The target is an RNA-binding S4 domain-containing protein from a candidate division Zixibacteria bacterium; the sequence shown may be one domain of it. S4 domains are small folds that commonly bind RNA. The site used here poses a mixed problem: basic side chains lie close to exposed aromatic rings, a small nonpolar patch and a single acid. A binder has to answer positive charge with negative charge, cover the nonpolar surface, and avoid pushing its own acids against the target's.

The binder is a 92-residue helical minibinder. Each trial changes the best design so far, called the reference, and a variant replaces the reference only if it is predicted to bind better. All structures here are computer models, and the binding outcomes are predictions made by scoring those modelled interfaces, not measurements.

Target sequence: MRIDDYLSTVFLIKRRTVAKDWIQAGKVRLNGGRTKPGHDVNAGDLIEIYYKNHKLKVEVLEVPGKSIPKAQAENYYKPIEDLEV

Starting binder sequence, the first reference: HHLSREEKIRIAIEIARSLVEEARRGRVRTLEQVARFLNAIDELLDLGRIPAERIFEFYDYLRRNGRRIGASDDTLRDAEDQREKVRAFLEA

Predicted complex (target, then binder):
Amino acid sequence: MRIDDYLSTVFLIKRRTVAKDWIQAGKVRLNGGRTKPGHDVNAGDLIEIYYKNHKLKVEVLEVPGKSIPKAQAENYYKPIEDLEV
Amino acid sequence: HHLSREEKIRIAIEIARSLVEEARRGRVRTLEQVARFLNAIDELLDLGRIPAERIFEFYDYLRRNGRRIGASDDTLRDAEDQREKVRAFLEA
Repeated sequence: MRIDDYLSTVFLIKRRTVAKDWIQAGKVRLNGGRTKPGHDVNAGDLIEIYYKNHKLKVEVLEVPGKSIPKAQAENYYKPIEDLEV
Repeated sequence: HHLSREEKIRIAIEIARSLVEEARRGRVRTLEQVARFLNAIDELLDLGRIPAERIFEFYDYLRRNGRRIGASDDTLRDAEDQREKVRAFLEA
């Protein structure tokens, strides 16, 4: 699954178009490096997301095969860091 | 996760109105703010509740400023599609 698709599917960045823009702006890192919207995500990957007021780092636990309920989204990743400003 | 329908509506309206006011003051400068607005309006459309027409000012601001904020053509098209859904809802 593409990282832009993953971020929207697990509700980390709800709109896929916005997720693509976030990644292209360099506000998403994959395994410590800059990434592209089309890069595949695998279980065990580390994703960093830079918001205005905080940084979120998650470990990918599972890649969903299809759309999922929002209530189940937290089953797919584990927060590692959530640093507020 | 225990929010009632009416609480969800009230919160989403507050978010949308706050972001319209930020846009009027030229303070919408991040993709996070754009995302929060679009998500709030999505929720209001799902719940069948749209606030007054002032929200169209956010779309006008985004049309003028969205590329500077980092919104792609695809994101701007998504915003225009949402604007059309809002307009259709209000005319029904």

In the starting model, helix 2 of the binder supplies Leu31, Glu32, Leu38, Asn39 and Asp42. A loop supplies Ser72, and helix 4 supplies Asp74, Thr75 and Asp78. They face the target's Lys14, Arg15, Thr17, Lys20, Asp21, Trp22, Tyr51 and Lys52.

### Trial 1: E32K + D42S + D74L

In the reference, binder Glu32 lies against the target's Trp22 and Tyr51, and its side chain hydrogen-bonds to the backbone of Lys52. Asp42 forms salt bridges with Lys14 and Arg15. Asp74 contacts Thr17 and pairs with Lys20.

E32K + D42S + D74L: predicted to be a far worse binder. The model does not settle on a reliable pose, so no new contacts can be read. Losing the acids at 32 and 42 in front of a basic surface is a likely cause, though the three changes cannot be separated.

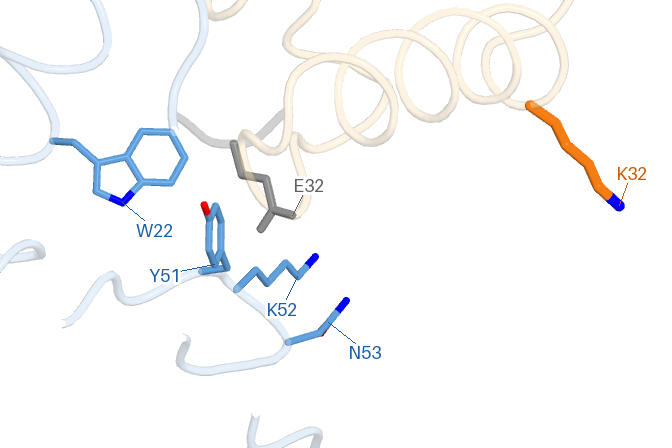
Close-up of E32K laid onto the earlier design's pose, with the old side chain in gray, the new one in orange and the target's Trp22, Tyr51, Lys52 and Asn53 in blue. Here and below, any dashes link polar atoms that lie close in one sampled model; the discussion ignores those that don't recur across predictions.

### Trial 2: T30I + N39D + A71L

Thr30, in a loop before helix 2, has no steady contact with the target. Asn39 rests on the target's Lys14, and Ala71, in the loop before helix 4, only grazes Asp21.

Within the binder, the T30I + N39D + A71L change is predicted to decrease its affinity for the target by a large margin. The variant's interface is not modelled with confidence. The reference contacts do not explain the result: an acid at 39 should suit Lys14, and Thr30 touches nothing steadily.

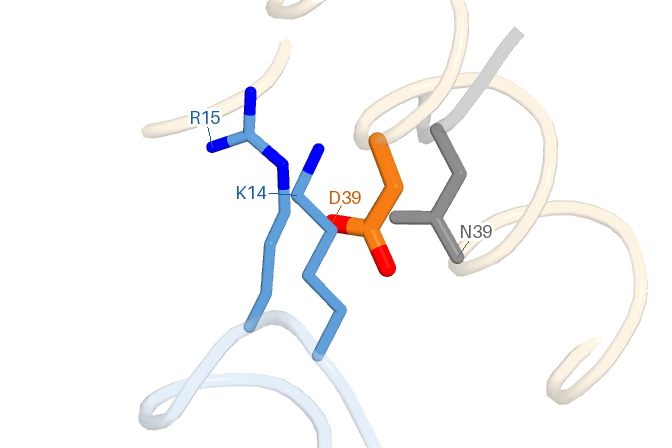
Close-up of N39D laid onto the earlier design's pose, with the target's Lys14 and Arg15.

### Trial 3: E32Q + A35I + D42S

Glu32 and Asp42 hold the contacts described in trial 1. Ala35, between them on helix 2, makes slight contact with the target's Val18 and Trp22.

In this binder, E32Q + A35I + D42S is predicted to reduce binding sharply. No dependable arrangement emerges for the new side chains. Ser42 is neutral and cannot replace the salt bridges to Lys14 and Arg15, which may account for part of the loss.

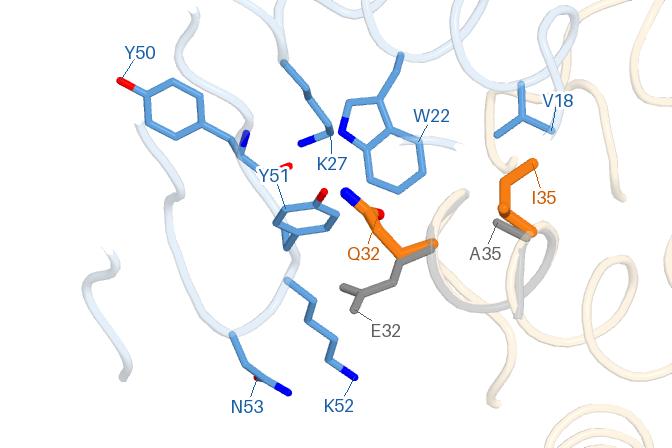
Close-up of E32Q and A35I laid onto the earlier design's pose, with target residues including Val18, Trp22, Tyr51 and Lys52.

### Trial 4: L31D + D42Y + A71H

Leu31, at the start of helix 2, covers part of the target's Asp21 and Trp22. Asp42 pairs with Lys14 and Arg15, and Ala71 sits at the edge of Asp21.

L31D + D42Y + A71H: predicted to be a much worse binder. The modelled pose is too uncertain to give new contacts. Asp31 would place negative charge near the target's own Asp21, a plausible source of repulsion.

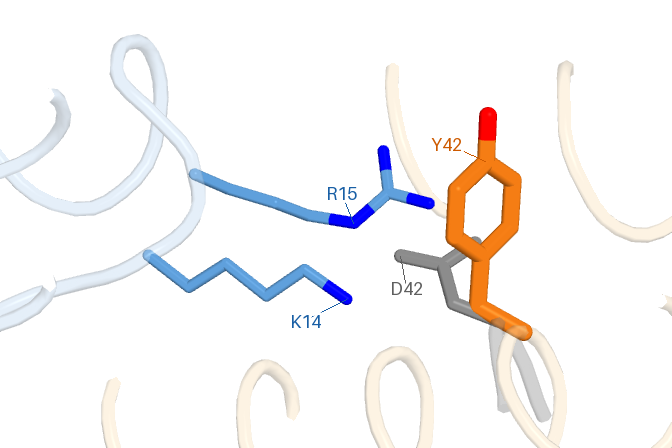
Close-up of D42Y laid onto the earlier design's pose, with the target's Lys14 and Arg15.

### Trial 5: E32M + L38F + D74N

Glu32 contacts Trp22 and Tyr51 and bonds to the Lys52 backbone. Leu38, on helix 2, lies against the target's Arg15. Asp74 touches Thr17 and pairs with Lys20.

Within the binder, the E32M + L38F + D74N change is predicted to decrease its affinity for the target greatly. Where the new side chains settle is unclear. Met32 is nonpolar and lacks the charged end that Glu32 offers near Lys52, a possible reason; the trial does not show what L38F does alone.

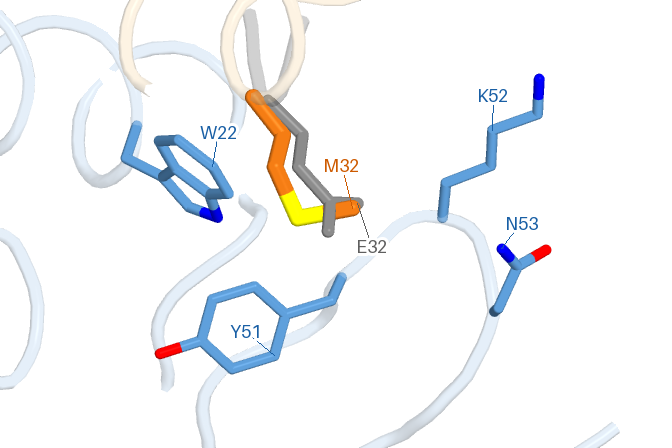
Close-up of E32M laid onto the earlier design's pose, with the target's Trp22, Tyr51, Lys52 and Asn53.

### Trial 6: L31F + L38I

Both changes exchange one nonpolar side chain for another. Leu31 contacts the target's Asp21 and Trp22, and Leu38 contacts Arg15.

In this binder, L31F + L38I is predicted to reduce binding by a wide margin. Again the model gives no trustworthy interface. Since polarity hardly changes, size and shape are the likelier issue, with Phe31 perhaps too bulky.

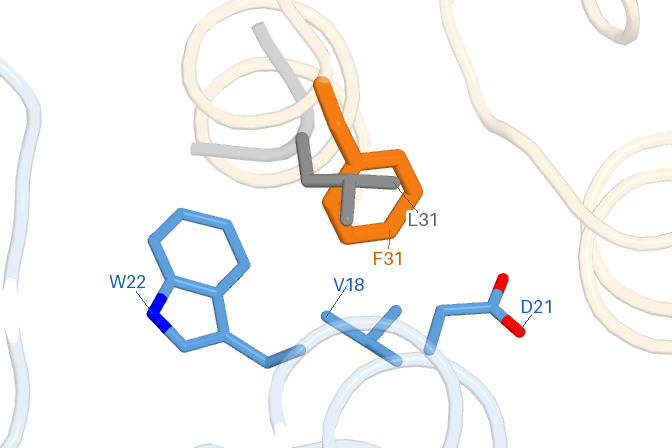
Close-up of L31F, with the target's Val18, Asp21 and Trp22.

### Trial 7: T30Q + D42Q + A71R

Thr30 has no steady contact, Asp42 pairs with the target's Lys14 and Arg15, and Ala71 comes only marginally near Asp21.

T30Q + D42Q + A71R: predicted to be a far worse binder. The new contacts remain undefined. Gln42 is close to Asp in character but carries no charge, so it cannot form the salt bridges, and this probably contributes.

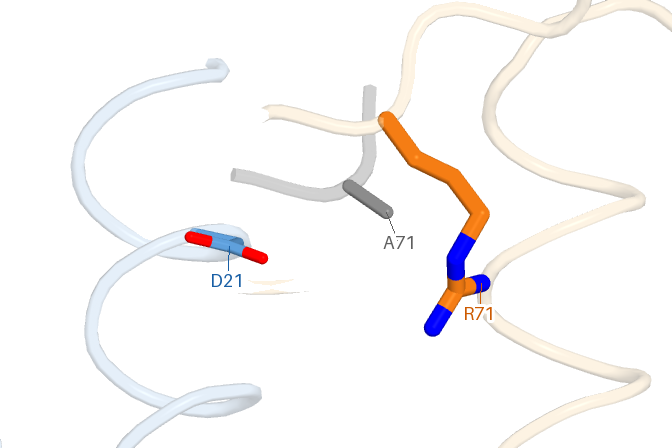
Close-up of A71R laid onto the earlier design's pose, with the target's Asp21.

### Trial 8: L31S + G70F + A71S

Leu31 covers Asp21 and Trp22. Gly70 and Ala71, neighbors in the loop before helix 4, each make only slight contact with the target's Asp21.

Within the binder, the L31S + G70F + A71S change is predicted to decrease its affinity for the target strongly. No firm pose supports a list of new contacts. Ser31 is small and polar, so it probably covers Trp22 less well than Leu does.

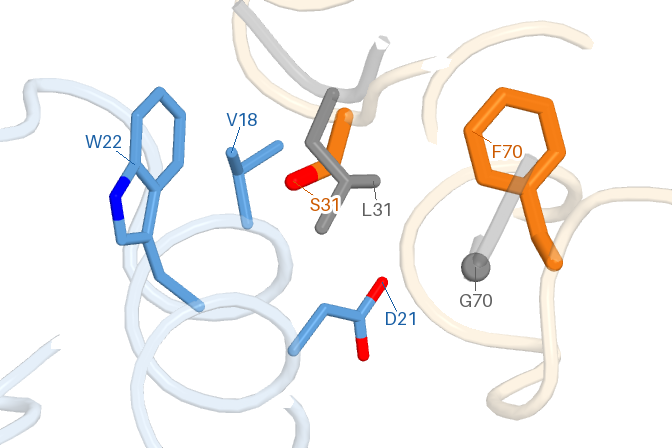
Close-up of L31S and G70F laid onto the earlier design's pose, with the target's Val18, Asp21 and Trp22.

### Trial 9: L38E + G70Q

Leu38 lies against the target's Arg15, and Gly70 has its slight contact with Asp21.

In this binder, L38E + G70Q is predicted to reduce binding severely. The variant's pose is unreliable. Charge alone would seem to favor Glu38 beside Arg15, so the contacts leave this result unexplained.

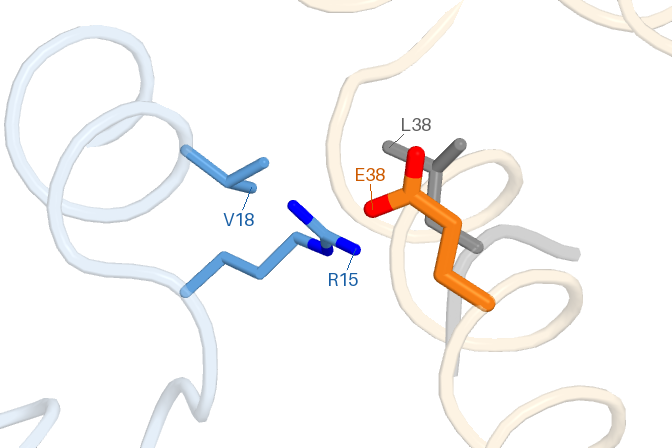
Close-up of L38E laid onto the earlier design's pose, with the target's Arg15 and Val18.

### Trial 10: E32D + D42N

These are conservative changes: Asp32 is a shorter acid, and Asn42 is a neutral relative of Asp. Glu32 contacts Trp22, Tyr51 and the Lys52 backbone, while Asp42 pairs with Lys14 and Arg15.

E32D + D42N: predicted to be a much worse binder. The model cannot place the interface securely. Asn42 has no charge to offer the two basic residues, a likely part of the cost, though the shorter Asp32 may also matter.

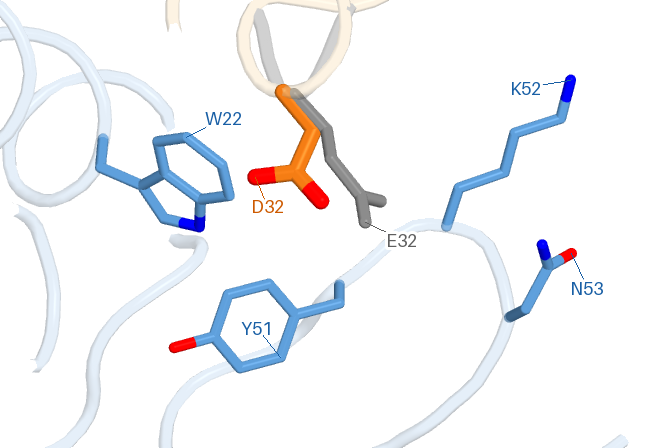
Close-up of E32D laid onto the earlier design's pose, with the target's Trp22, Tyr51, Lys52 and Asn53.

### Trial 11: A71Y + S72N

Ala71 only skims the target's Asp21. Ser72, next to it, hydrogen-bonds to Asp21 through both its backbone and its side chain.

Within the binder, the A71Y + S72N change is predicted to decrease its affinity for the target substantially. The new loop contacts cannot be resolved. Both replacements are larger, and the added bulk may disturb the close approach to Asp21.

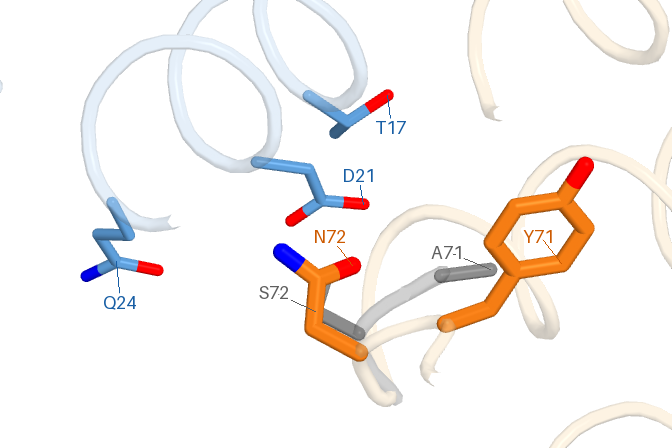
Close-up of A71Y and S72N laid onto the earlier design's pose, with the target's Thr17, Asp21 and Gln24.

### Trial 12: N39Y + G70K + D74W

Asn39 rests on the target's Lys14, Gly70 is at the margin of Asp21, and Asp74 contacts Thr17 and pairs with Lys20.

In this binder, N39Y + G70K + D74W is predicted to reduce binding heavily. No convincing pose is found. Two large aromatic side chains replace smaller polar ones, and they may simply not fit.

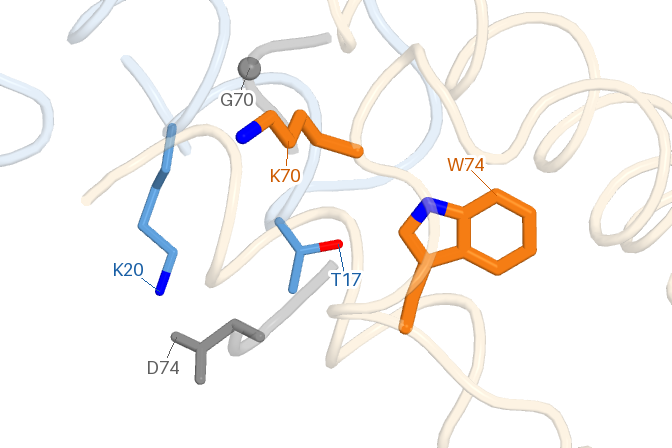
Close-up of G70K and D74W laid onto the earlier design's pose, with the target's Thr17 and Lys20.

### Trial 13: L31D + L38S + D74S

Leu31 covers Asp21 and Trp22, Leu38 lies against Arg15, and Asp74 contacts Thr17 and Lys20.

L31D + L38S + D74S: predicted to be a far worse binder. The new interface is left undetermined. The changes remove both leucines from helix 2, and the lost nonpolar surface is a reasonable suspect.

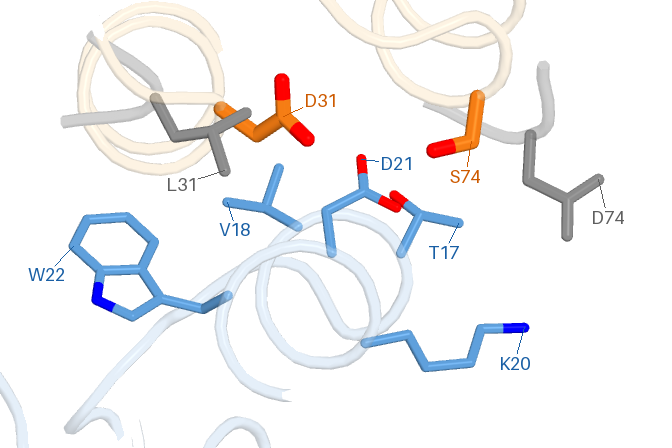
Close-up of L31D and D74S laid onto the earlier design's pose, with target residues including Thr17, Lys20, Asp21 and Trp22.

### Trial 14: N39D + A71L

This is trial 2 without T30I. Asn39 rests on the target's Lys14, and Ala71 makes its slight contact with Asp21.

Within the binder, the N39D + A71L change is predicted to increase its affinity for the target. Asp39 still contacts Lys14, and Leu71 still makes only slight contact with Asp21, while Asp74 loses its salt bridge with Lys20. Negative charge beside Lys14 may help, but the two changes are not separated. Set against trial 2, this result marks T30I as the costly addition there, for reasons the contacts do not show. N39D and A71L are carried into the new reference.

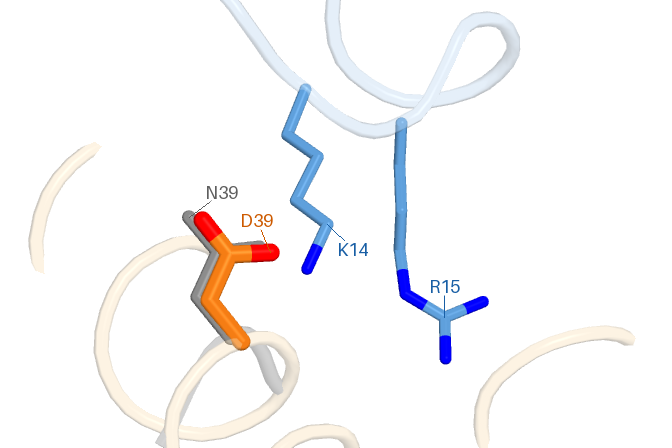
Close-up of N39D, with the target's Lys14 and Arg15.

### Trial 15: L38F + D78E + F89A

Leu38 lies against the target's Arg15. Asp78, on helix 4, forms a salt bridge with Arg15 and both hydrogen-bonds to and contacts Thr17. Phe89, farther along helix 4, has no steady contact.

In this binder, L38F + D78E + F89A is predicted to boost binding. Phe38 keeps Arg15 and adds the target's Val18. Glu78 retains all of Asp78's contacts, Ala89 still touches nothing steadily, and the unchanged Thr75 gains a hydrogen bond to Thr17. The larger Phe38 probably covers more nonpolar surface, but credit cannot be divided among the three. All three join the reference.

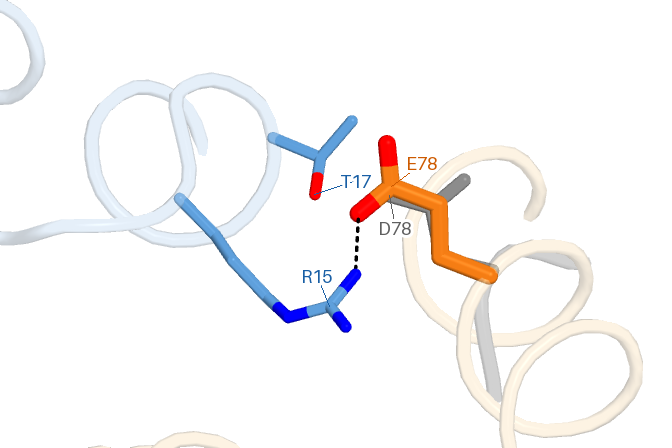
Close-up of D78E, with the target's Arg15 and Thr17.

### Trial 16: E32T + G70L

Glu32 still contacts Trp22 and Tyr51 and bonds to the Lys52 backbone. Gly70 remains at the edge of Asp21.

E32T + G70L: predicted to be a far worse binder. The model offers no dependable contacts for either new side chain. Thr32 is shorter and uncharged, so it probably cannot replace what Glu32 does. The reference from trial 15 stands.

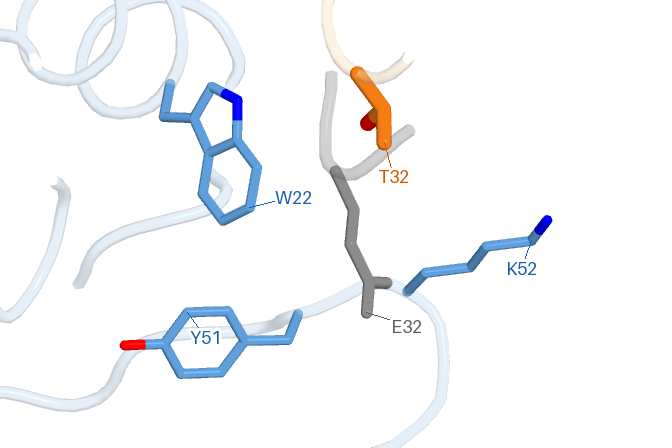
Close-up of E32T, with the target's Trp22, Tyr51 and Lys52.

### The best design

The best design is the one from trial 15, which carries N39D + A71L + L38F + D78E + F89A. It is predicted to bind far better than the starting design, and its interface is modelled with confidence.

Final binder sequence: HHLSREEKIRIAIEIARSLVEEARRGRVRTLEQVARFFDAIDELLDLGRIPAERIFEFYDYLRRNGRRIGLSDDTLREAEDQREKVRAALEA

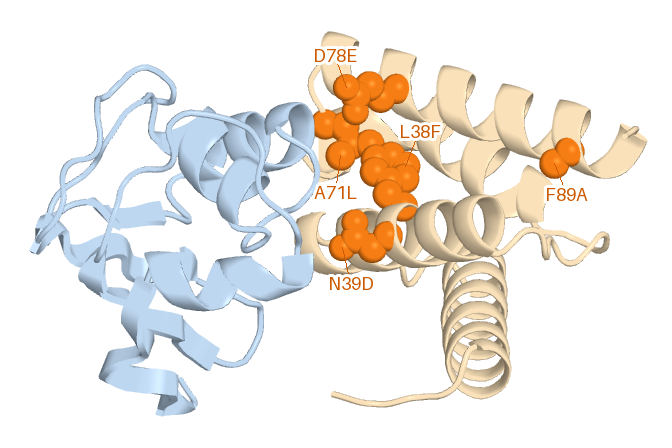
The whole final complex, with the target in pale blue, the binder in pale orange and the side chains that differ from the start as orange spheres.

### What this target wants from a binder

The predictions favor a helix that presents acids to the target's basic residues and nonpolar side chains to the surface between them. At position 42, Asp pairs with Arg15 in the final model, and every trial that replaces it with a neutral residue does far worse, although always alongside other changes. At 32, Glu appears hard to replace: Lys, Gln, Met, Asp and Thr all occur in losing combinations. At 39, Asp is compatible with Lys14, and at 78, Glu serves as well as Asp for reaching Arg15 and Thr17.

Position 31 seems to want Leu over Trp22 and Asp21, since Asp, Ser and Phe all appear only in losing sets. Position 38 accepts Phe, which reaches both Arg15 and Val18; its earlier failure came with changes at 32 and 74, so it does not count against Phe itself.

Near Asp21, the predictions favor keeping Ser72 and its hydrogen bonds. Leu is accepted at 71, whereas no replacement for Gly70 appears in a winning design. Asp74 is less clear: its replacements all sit in losing combinations, yet its salt bridge with Lys20 is absent from the best design, so that bridge does not look essential.

The main things to avoid are neutral or basic replacements for the key acids, an acid at 31 facing Asp21, and Ile at 30. That last warning comes from the cleanest comparison here, and it is a reminder that a residue without steady contacts can still matter to the prediction.